User: The target is a YlxR domain-containing protein from Actinomycetes.

Target sequence: MAETGHLHAVRQPPLHASRRTCVGCRRRDDRSALLRVVALVVEGSAAHAVAVVPDTRERLPGRGAWLHPTADCLAEADRRRAFGRALRVNAALDLSRLREWIEQQ

Starting antibody Fv: VH: QVQLQQSGPRLVRPSQTLSLTCAISGDSVKKKGIHWSWIRQSPSRGLEWLGRTHYKKKWHNDYAVSVKSRITVNPDTSRNQFTLQLNSVTPEDTALYYCARADLLVYDLIFEYWGQGTLVTVSS VL: QSALTQPASVSGSPGQSITISCTGTSSDVQLIALVTWYQQHPDKAPKVLLYYASVRESGVSSRFSGSKSGNTASLTISGLQAEDQADYHCSSSASSKSIVFGGGTKLTVL

Predicted complex (target, then binder):
């Protein structure tokens, strides 16, 4: 029975769908609609602040967080101090490179 | 399949304008997220980024402080190319000039594609 | 604005490991964390080896590795081979609107 193919009833391919929660607005969205961001931690550094940067190739090592690449979601994540919690960083954060990247999009 | 083909004169006299062209194949000069740069190399200064152009809603240019007063980088969408103009050259501008393409990856441009290089001599 | 400093030359014998440093002249860890390393053979354009200080470009031998600590990024070449004799350059963004290169390092394989 060809239509008994419940093995072929993959009309919803959830195995390939990746959804993440934006740390700004807290809404879930497709991974392709979100930007991975990473804290740049350099061991032995005396830096006063830890930079948060976009990771557009998703290849930077370490813990990531996900963000809609919009000024509104960046501002909300900053206001809530969501980056520190999501990235597990207790130091002050420098968002300037991330902000500049988002403004150029 | 991206290729960058450079052209332009190899001898320029002092005080004149150095002009080079970088023709692009396999990509569009107007492609979003792509930055088109000029980089030069000399024994005394090594590699030196000069400037770039890119399109985002309009054309944007960024120039190295050392040449900002003399440099222009112009895109040409109809010919799918971009050019370097460097005014008022001196012998210190003698160098091997490259054009290069980079994707924006966190404001740190990674130059994966380079032109073949053009050795420009500035001499009387 | 910070510059990147590299040793002018390094040398090693076949089979040895060597390390080339790229040091920022400030405490700007973003500059070092986002270093790109290039290899340049004579009469050739530079070729990307590593980006983000430690991520290998596709097709690059695992003999090339990168690290970062403090204000220094390091390129390590293990199992040195004759074809590794080349110039090596580090680069990074000095700001959102400018790029800086180190002075370059000539590697001689003895």
């Amino acid at each position: 029975m060809a239509e008994t193919g419940h093995l072929h009833a993959v009309r919803q391919p959830p195995l390939h769908a990746s959804r993440r929660t934006c740390v700004g607005c807290r809404r879930r969205d497709d991974r392709s609609a979100l930007l991975r961001v990473v804290a740049l931690v350099v061991e032995g550094s005396a830096a006063h602040a830890v930079a948060v940067v976009p990771d557009t190739r998703e290849r930077l090592p370490g813990r990531g967080a996900w963000l809609h690449p919009t000024a509104d979601c960046l501002a909300e994540a900053d206001r809530r101090r969501a980056f520190g919690r999501a990235l597990r960083v207790n130091a002050a954060l420098d968002l300037s490179r991330l902000r500049e990247w988002i403004e150029q999009q | 399949q991206v290729q960058l083909q450079q052209s332009g004169p190899r001898l320029v006299r002092p005080s004149q304008t150095l002009s080079l062209t970088c023709a692009i194949s396999g990509d569009s000069v107007k492609k979003k997220g792509i930055h088109w740069s000029w980089i030069r190399q000399s024994p005394s200064r090594g590699l030196e980024w000069l400037g770039r152009t890119h399109y985002k809603k309009k054309w944007h240019n960024d120039y190295a402080v050392s040449v900002k007063s003399r440099i222009t980088v112009n895109p040409d969408t109809s010919r799918n190319q971009f050019t370097l103009q460097l005014n008022s050259v001196t012998p210190e501008d003698t160098a091997l000039y490259y054009c290069a393409r980079a994707d924006l990856l966190v404001y740190d441009l990674i130059f994966e594609y380079w032109g073949q290089g053009t050795l420009v001599t500035v001499s009387s | 604005q910070s510059a990147l400093t590299q040793p002018a030359s390094v040398s090693g014998s076949p089979g040895q490991s060597i390390t080339i440093s790229c040091t920022g002249t400030s405490s700007d860890v973003q500059l070092i964390a986002l270093v790109t390393w290039y290899q340049q053979h004579p009469d050739k354009a530079p070729k990307v080896l590593l980006y983000y200080a430690s991520v290998r470009e596709s097709g690059v031998s695992s003999r090339f590795s990168g690290s970062k600590s403090g204000n220094t990024a390091s390129l390590t070449i293990s199992g040195l081979q004759a074809e590794d004799q080349a110039d090596y350059h580090c680069s990074s963004s000095a700001s959102s609107k400018s790029i800086v290169f180190g002075g370059g390092t000539k590697l001689t394989v003895l």

Advisor: All structures and binding effects described here are computed predictions, not laboratory measurements.

User: With each chain numbered sequentially, can a variant with D to K at VH position 103 out-bind the starting sequence?

Advisor: No, it is predicted to fall far short. VH D103, in CDR-H3, has no steady target contact, and the variant has no reliable pose, so contacts do not explain the loss. Reversing the charge may disturb the loop or repel target R57.

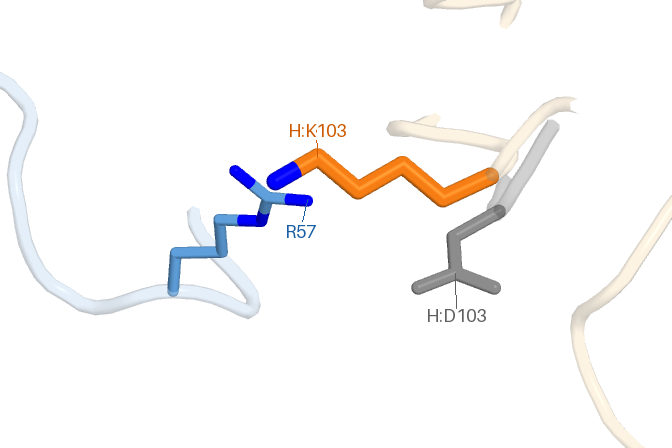
D to K at VH position 103, overlaid on the parent pose near target R57, with the old side chain gray, the new orange and target residues blue. Only one of the repeated predictions is pictured each time, with dashes for its possible hydrogen bonds; the text goes by what most predictions agree on, which may be fewer bonds.

User: Does combining A to K at VL position 33 with L to M at VL position 34 raise, lower or preserve binding?

Advisor: It lowers predicted binding sharply. Both original CDR-L1 residues rest against target L40, and VL L34 also meets target R97. The variant cannot be placed confidently. Lysine plausibly suits this nonpolar patch poorly, but neither edit is isolated.

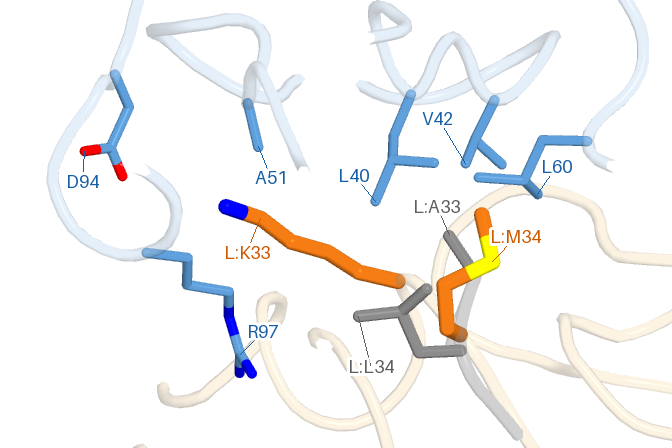
A to K at VL position 33 and L to M at 34, overlaid on the parent pose near target L40 and R97.

User: Is binding gained or reduced with V to F at VH position 106?

Advisor: Reduced, in the prediction. VH V106 in CDR-H3 only grazes target W101, and no dependable pose emerges with phenylalanine. The ring may need more room than the loop allows.

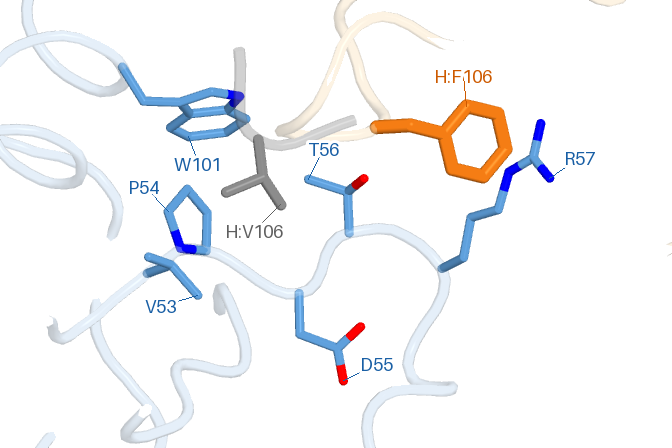
V to F at VH position 106, overlaid on the parent pose near target R57 and W101.

User: Is binding increased, decreased or unchanged by Y to F at VH position 107 plus S to R at VL position 93?

Advisor: Predicted binding is decreased. VH Y107 lies against target R97 and W101, while VL S93 in CDR-L3 hydrogen-bonds to that arginine through its backbone. The variant's pose is uncertain. The missing hydroxyl or a new positive charge beside target R97 could be responsible.

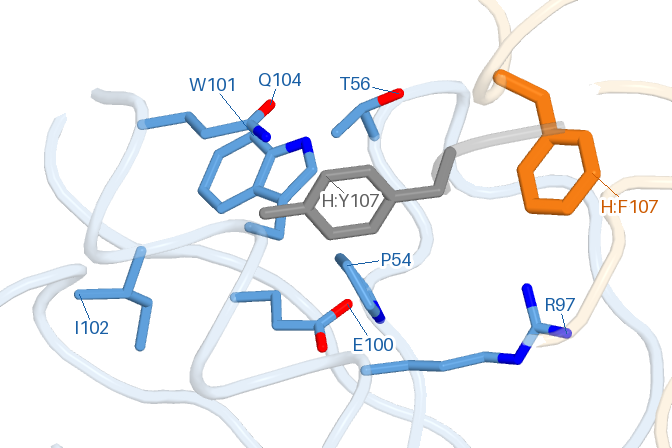
Y to F at VH position 107, overlaid on the parent pose near target R97 and W101.

User: What happens to binding with E to Q at VH position 112 and Q to W at VL position 30?

Advisor: Predicted binding is about unchanged, so the parent sequence stays. VH E112 forms a salt bridge with target R57, which glutamine only brushes. VL Q30 touches target A51 and hydrogen-bonds to target D94, whereas tryptophan spreads over target V42, A51, V53 and R97.

The pose shifts: VH D108 loses its salt bridge to target R97, and VL A33 and L34 leave target L40. Meanwhile, VH Y107 gains a hydrogen bond to target E100, and VL V29 reaches target E43 and G44. Gains and losses appear to cancel.

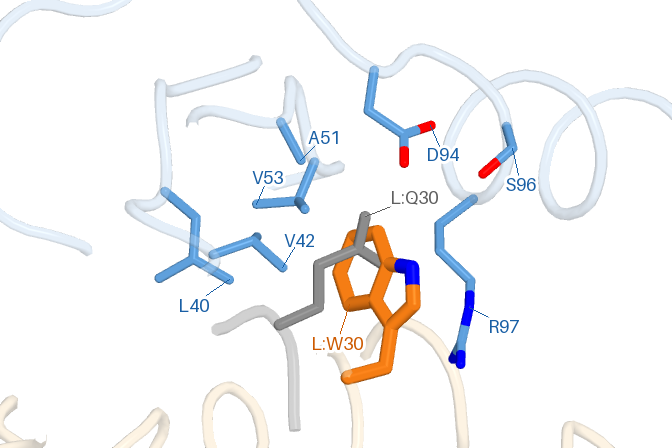
Q to W at VL position 30, with target V42, A51, V53 and R97.

User: Can Q to E at VL position 30 with Y to W at VL position 52 beat the parent sequence?

Advisor: No, its modelled binding falls far short, with no trustworthy pose. Glutamate may be repelled by target D94, the glutamine's hydrogen-bond partner. Tryptophan also enlarges the CDR-L2 ring that sits against target L60. This pair alone cannot separate those effects.

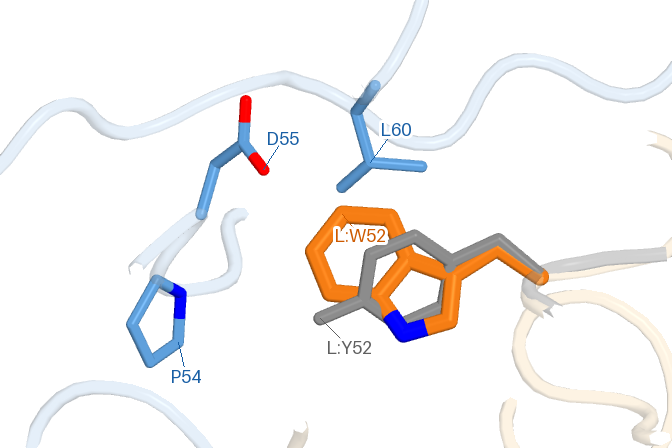
Y to W at VL position 52, overlaid on the parent pose near target P54 and L60.

User: Does Y to R at VL position 52 raise, lower or preserve binding?

Advisor: It greatly lowers predicted binding. Tyrosine offers target L60 a flat aromatic face, which a flexible, charged arginine probably replaces poorly. The new contacts cannot be assigned reliably.

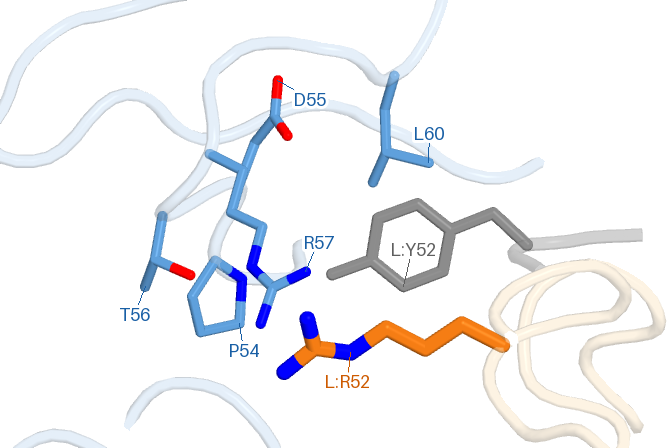
Y to R at VL position 52, with target D55, R57 and L60.

User: Is binding gained or reduced with Y to W at VL position 52 alone?

Advisor: Predicted binding is reduced, and the pose is unresolved. An aromatic ring is apparently not enough beside target L60; tyrosine's size or hydroxyl may matter. The loss is smaller than with glutamate also at VL position 30, suggesting that glutamate adds its own penalty.

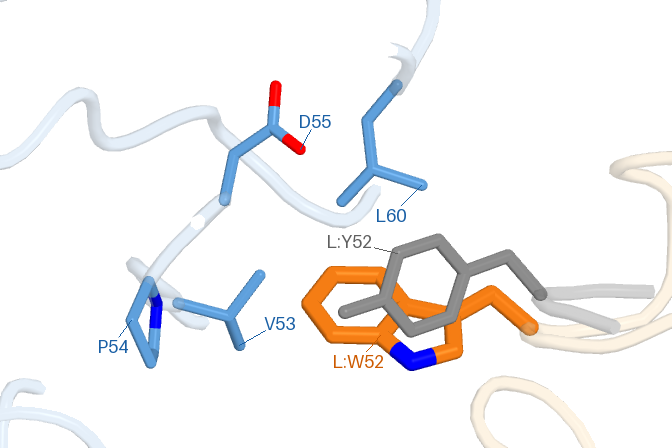
Y to W at VL position 52, with target V53, P54 and L60.

User: Would you classify binding after A to P at VL position 33 as increased, decreased or unchanged?

Advisor: Decreased, as modelled. Alanine's methyl group sits against target L40, while the proline variant has no convincing pose. Proline is also nonpolar, but its backbone restriction may distort CDR-L1.

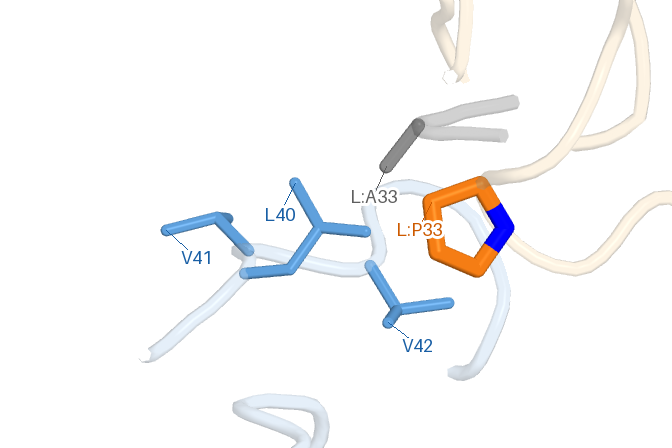
A to P at VL position 33, with target L40, V41 and V42.

User: What consequence does K to T at VH position 56 have?

Advisor: Essentially none for predicted binding, and the edit is not kept. VH K56 in CDR-H2 hydrogen-bonds to the backbone of target E103, Q104 and Q105 and lies along the latter two. Threonine retains only the packing against target Q104, so those bonds seem to add little, perhaps because water competes for them at the chain's end.

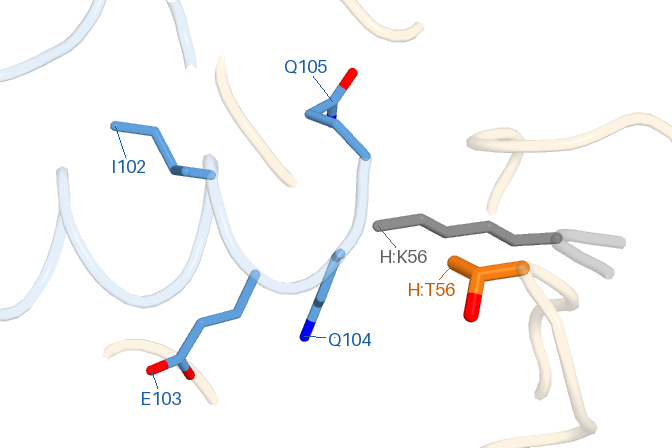
K to T at VH position 56, with target E103, Q104 and Q105.

User: Can the variant with A to Y at VL position 33 out-bind the parent sequence?

Advisor: No, it is expected to bind far more weakly, and its placement is unclear. Tyrosine probably overfills the space alanine occupies beside target L40, which would also fit the result for the lysine-containing pair.

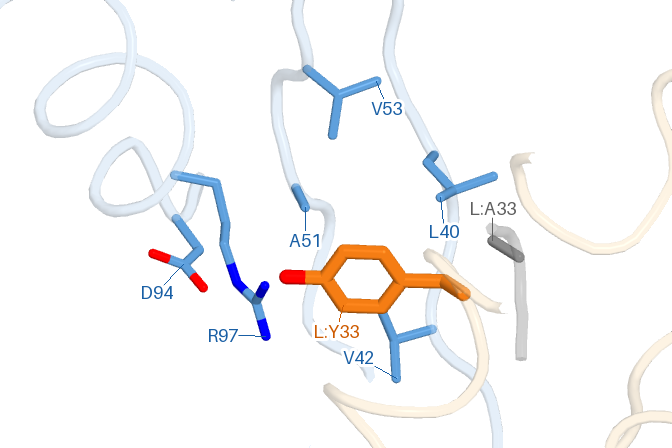
A to Y at VL position 33, with target L40, V42 and V53.

User: Does S to T at VL position 96 raise, lower or preserve binding?

Advisor: It raises predicted binding greatly, and this variant becomes the parent sequence. The CDR-L3 serine touches and hydrogen-bonds to target E100. Threonine gives up that bond but nestles against the target helix at S96, R97 and E100, while VL Y52 gains contact with target L40. The extra methyl group likely makes a snugger fit.

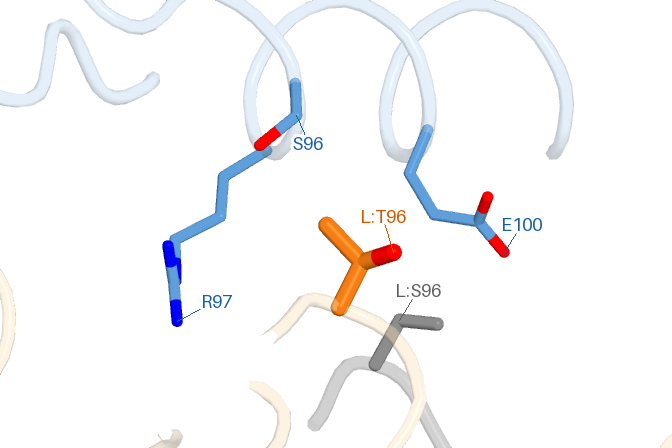
S to T at VL position 96, with target S96, R97 and E100.

User: Is binding gained or reduced with S to Y at VL position 93?

Advisor: Much reduced, by prediction. In the new parent sequence, VL S93 hydrogen-bonds to target R97 through both backbone and side chain. Tyrosine merely leans on that arginine, and VL T96 loses contact with it. A new bond from VL Y52 to the backbone of target P54 apparently cannot compensate.

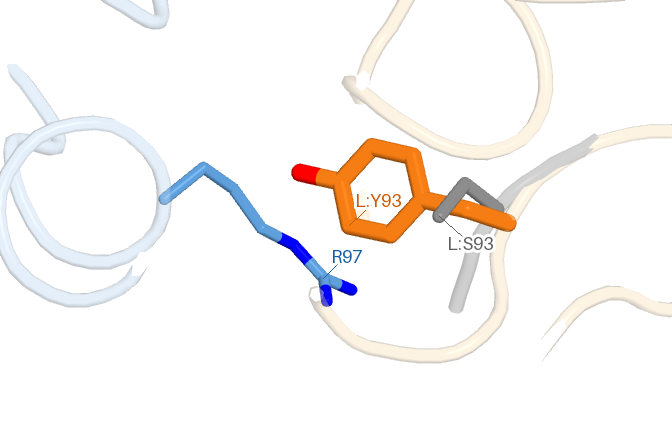
S to Y at VL position 93 beside target R97, with the parent overlaid on the new pose.

User: Is binding increased, decreased or unchanged by Q to G at VL position 30?

Advisor: Computed binding is steeply decreased. Glutamine contacts target A51 and hydrogen-bonds to target D94 and R97, whereas glycine only skims target V41, V42 and E43. The pose moves, bringing VH Y107 against target P54, R97 and W101 but separating VL L34, Y52 and K68 from target R97, L40 and V42, respectively. Since the tryptophan-containing pair ties, a substantial uncharged side chain here may help seat VL.

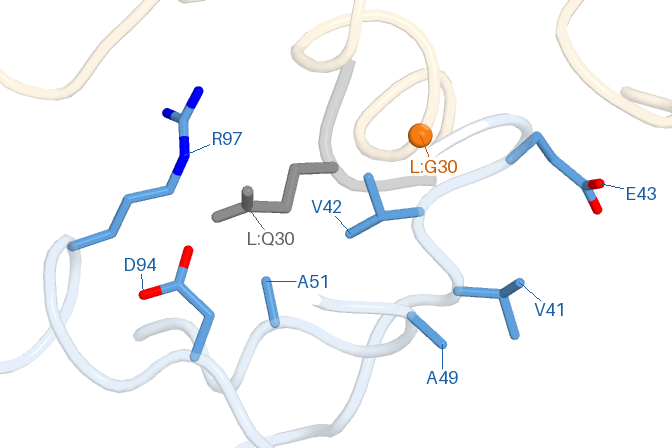
Q to G at VL position 30, with target V42, A51, D94 and R97.

User: What follows from L to V at VL position 34 together with S to R at VL position 54?

Advisor: Predicted binding becomes much weaker, without a credible pose. Valine may be too short to span target L40 and R97 as leucine does. VL S54 in CDR-L2 hardly reaches target P61, and arginine adds bulk and charge there. Either edit could cause the loss.

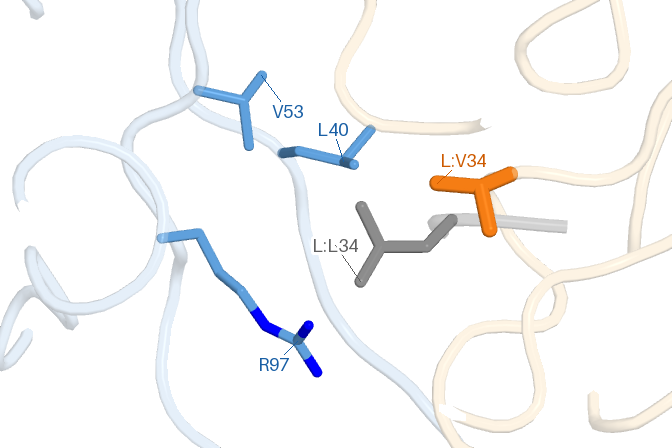
L to V at VL position 34, with target L40, V53 and R97.

User: Can A to P at VL position 94 improve on the parent sequence?

Advisor: Yes, it improves predicted binding and is carried forward. Both residues make only glancing contact with target R97. Elsewhere, VH K56 gains a salt bridge to target E103, and VL S93 loses its side-chain bond to target R97. These contacts give no clear explanation, though proline may steady CDR-L3.

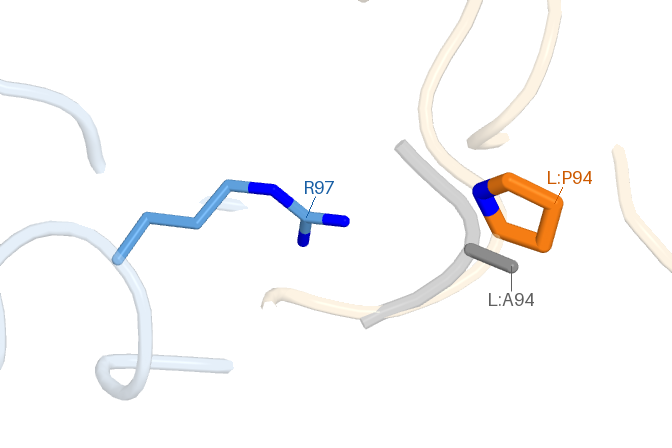
A to P at VL position 94, with target R97.

User: Does Y to S at VH position 55 plus V to H at VL position 29 raise, lower or preserve binding?

Advisor: It raises predicted binding, and both edits are kept. VH position 55 only brushes target Q104 before and after. VL V29 rests on target S45, while histidine scarcely reaches target A47, and VH K32 loses contact with target Q105. The contacts do not account for the gain, and neither edit can be credited alone.

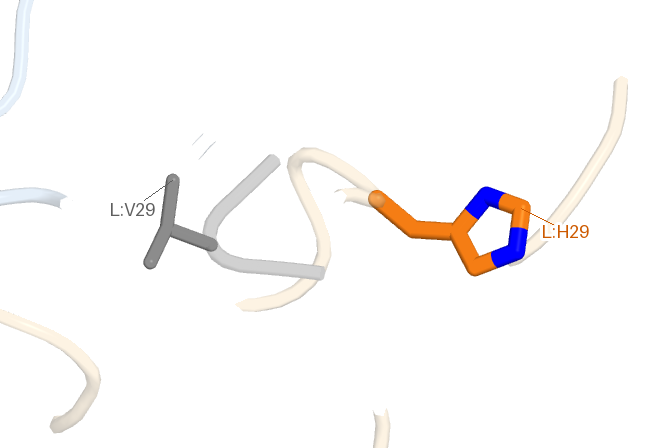
V to H at VL position 29, with the parent overlaid on the new pose and no target residue close enough to draw.

User: Which variant ranks best overall?

Advisor: The one combining S to T at VL position 96, A to P at VL position 94, V to H at VL position 29 and Y to S at VH position 55. It is predicted to bind far better than the start, with a confidently modelled interface.

Its sequence: VH: QVQLQQSGPRLVRPSQTLSLTCAISGDSVKKKGIHWSWIRQSPSRGLEWLGRTHSKKKWHNDYAVSVKSRITVNPDTSRNQFTLQLNSVTPEDTALYYCARADLLVYDLIFEYWGQGTLVTVSS VL: QSALTQPASVSGSPGQSITISCTGTSSDHQLIALVTWYQQHPDKAPKVLLYYASVRESGVSSRFSGSKSGNTASLTISGLQAEDQADYHCSSSPSTKSIVFGGGTKLTVL

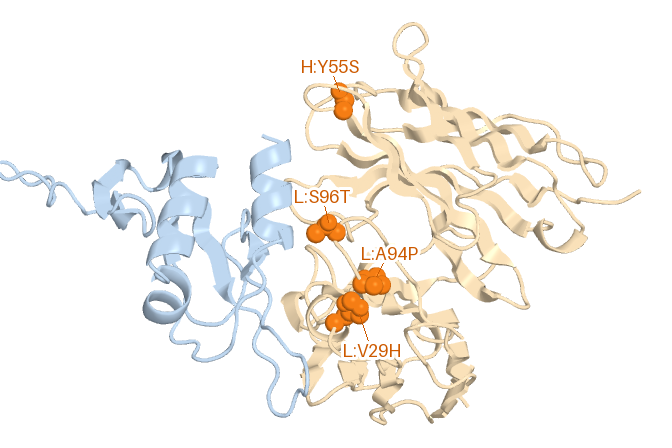
The final complex, with the target pale blue, the binder pale orange and side chains that differ from the start as orange spheres.

User: What does this target want from a binder?

Advisor: The predictions favor closely fitted packing on the target's nonpolar L40, V53 and L60, supplied by small A33, longer L34 and aromatic Y52 in VL. At the target helix, they favor compact CDR-L3 residues: VL S93 hydrogen-bonding to target R97, VL T96 against target S96 and R97, and proline at VL position 94. VL position 30 suits a sizeable neutral side chain, with glutamine finally contacting target V50 and the backbone of A51.

Around these, nonpolar VH L104 and L105 cover target W101, and VH V106 meets target R57, which also forms a salt bridge with VL E57 and a hydrogen bond with VL Y51. VL framework residues K68 to G70 hold the target loop at V42 and E43. VH position 56 accepts lysine or threonine.

The predictions argue against bulk or proline at VL position 33, large residues at VL position 93, glycine and probably glutamate at VL position 30, and arginine or tryptophan at VL position 52. In VH, they disfavor phenylalanine at 106 and lysine at 103, even though the original residues make little or no target contact at the start.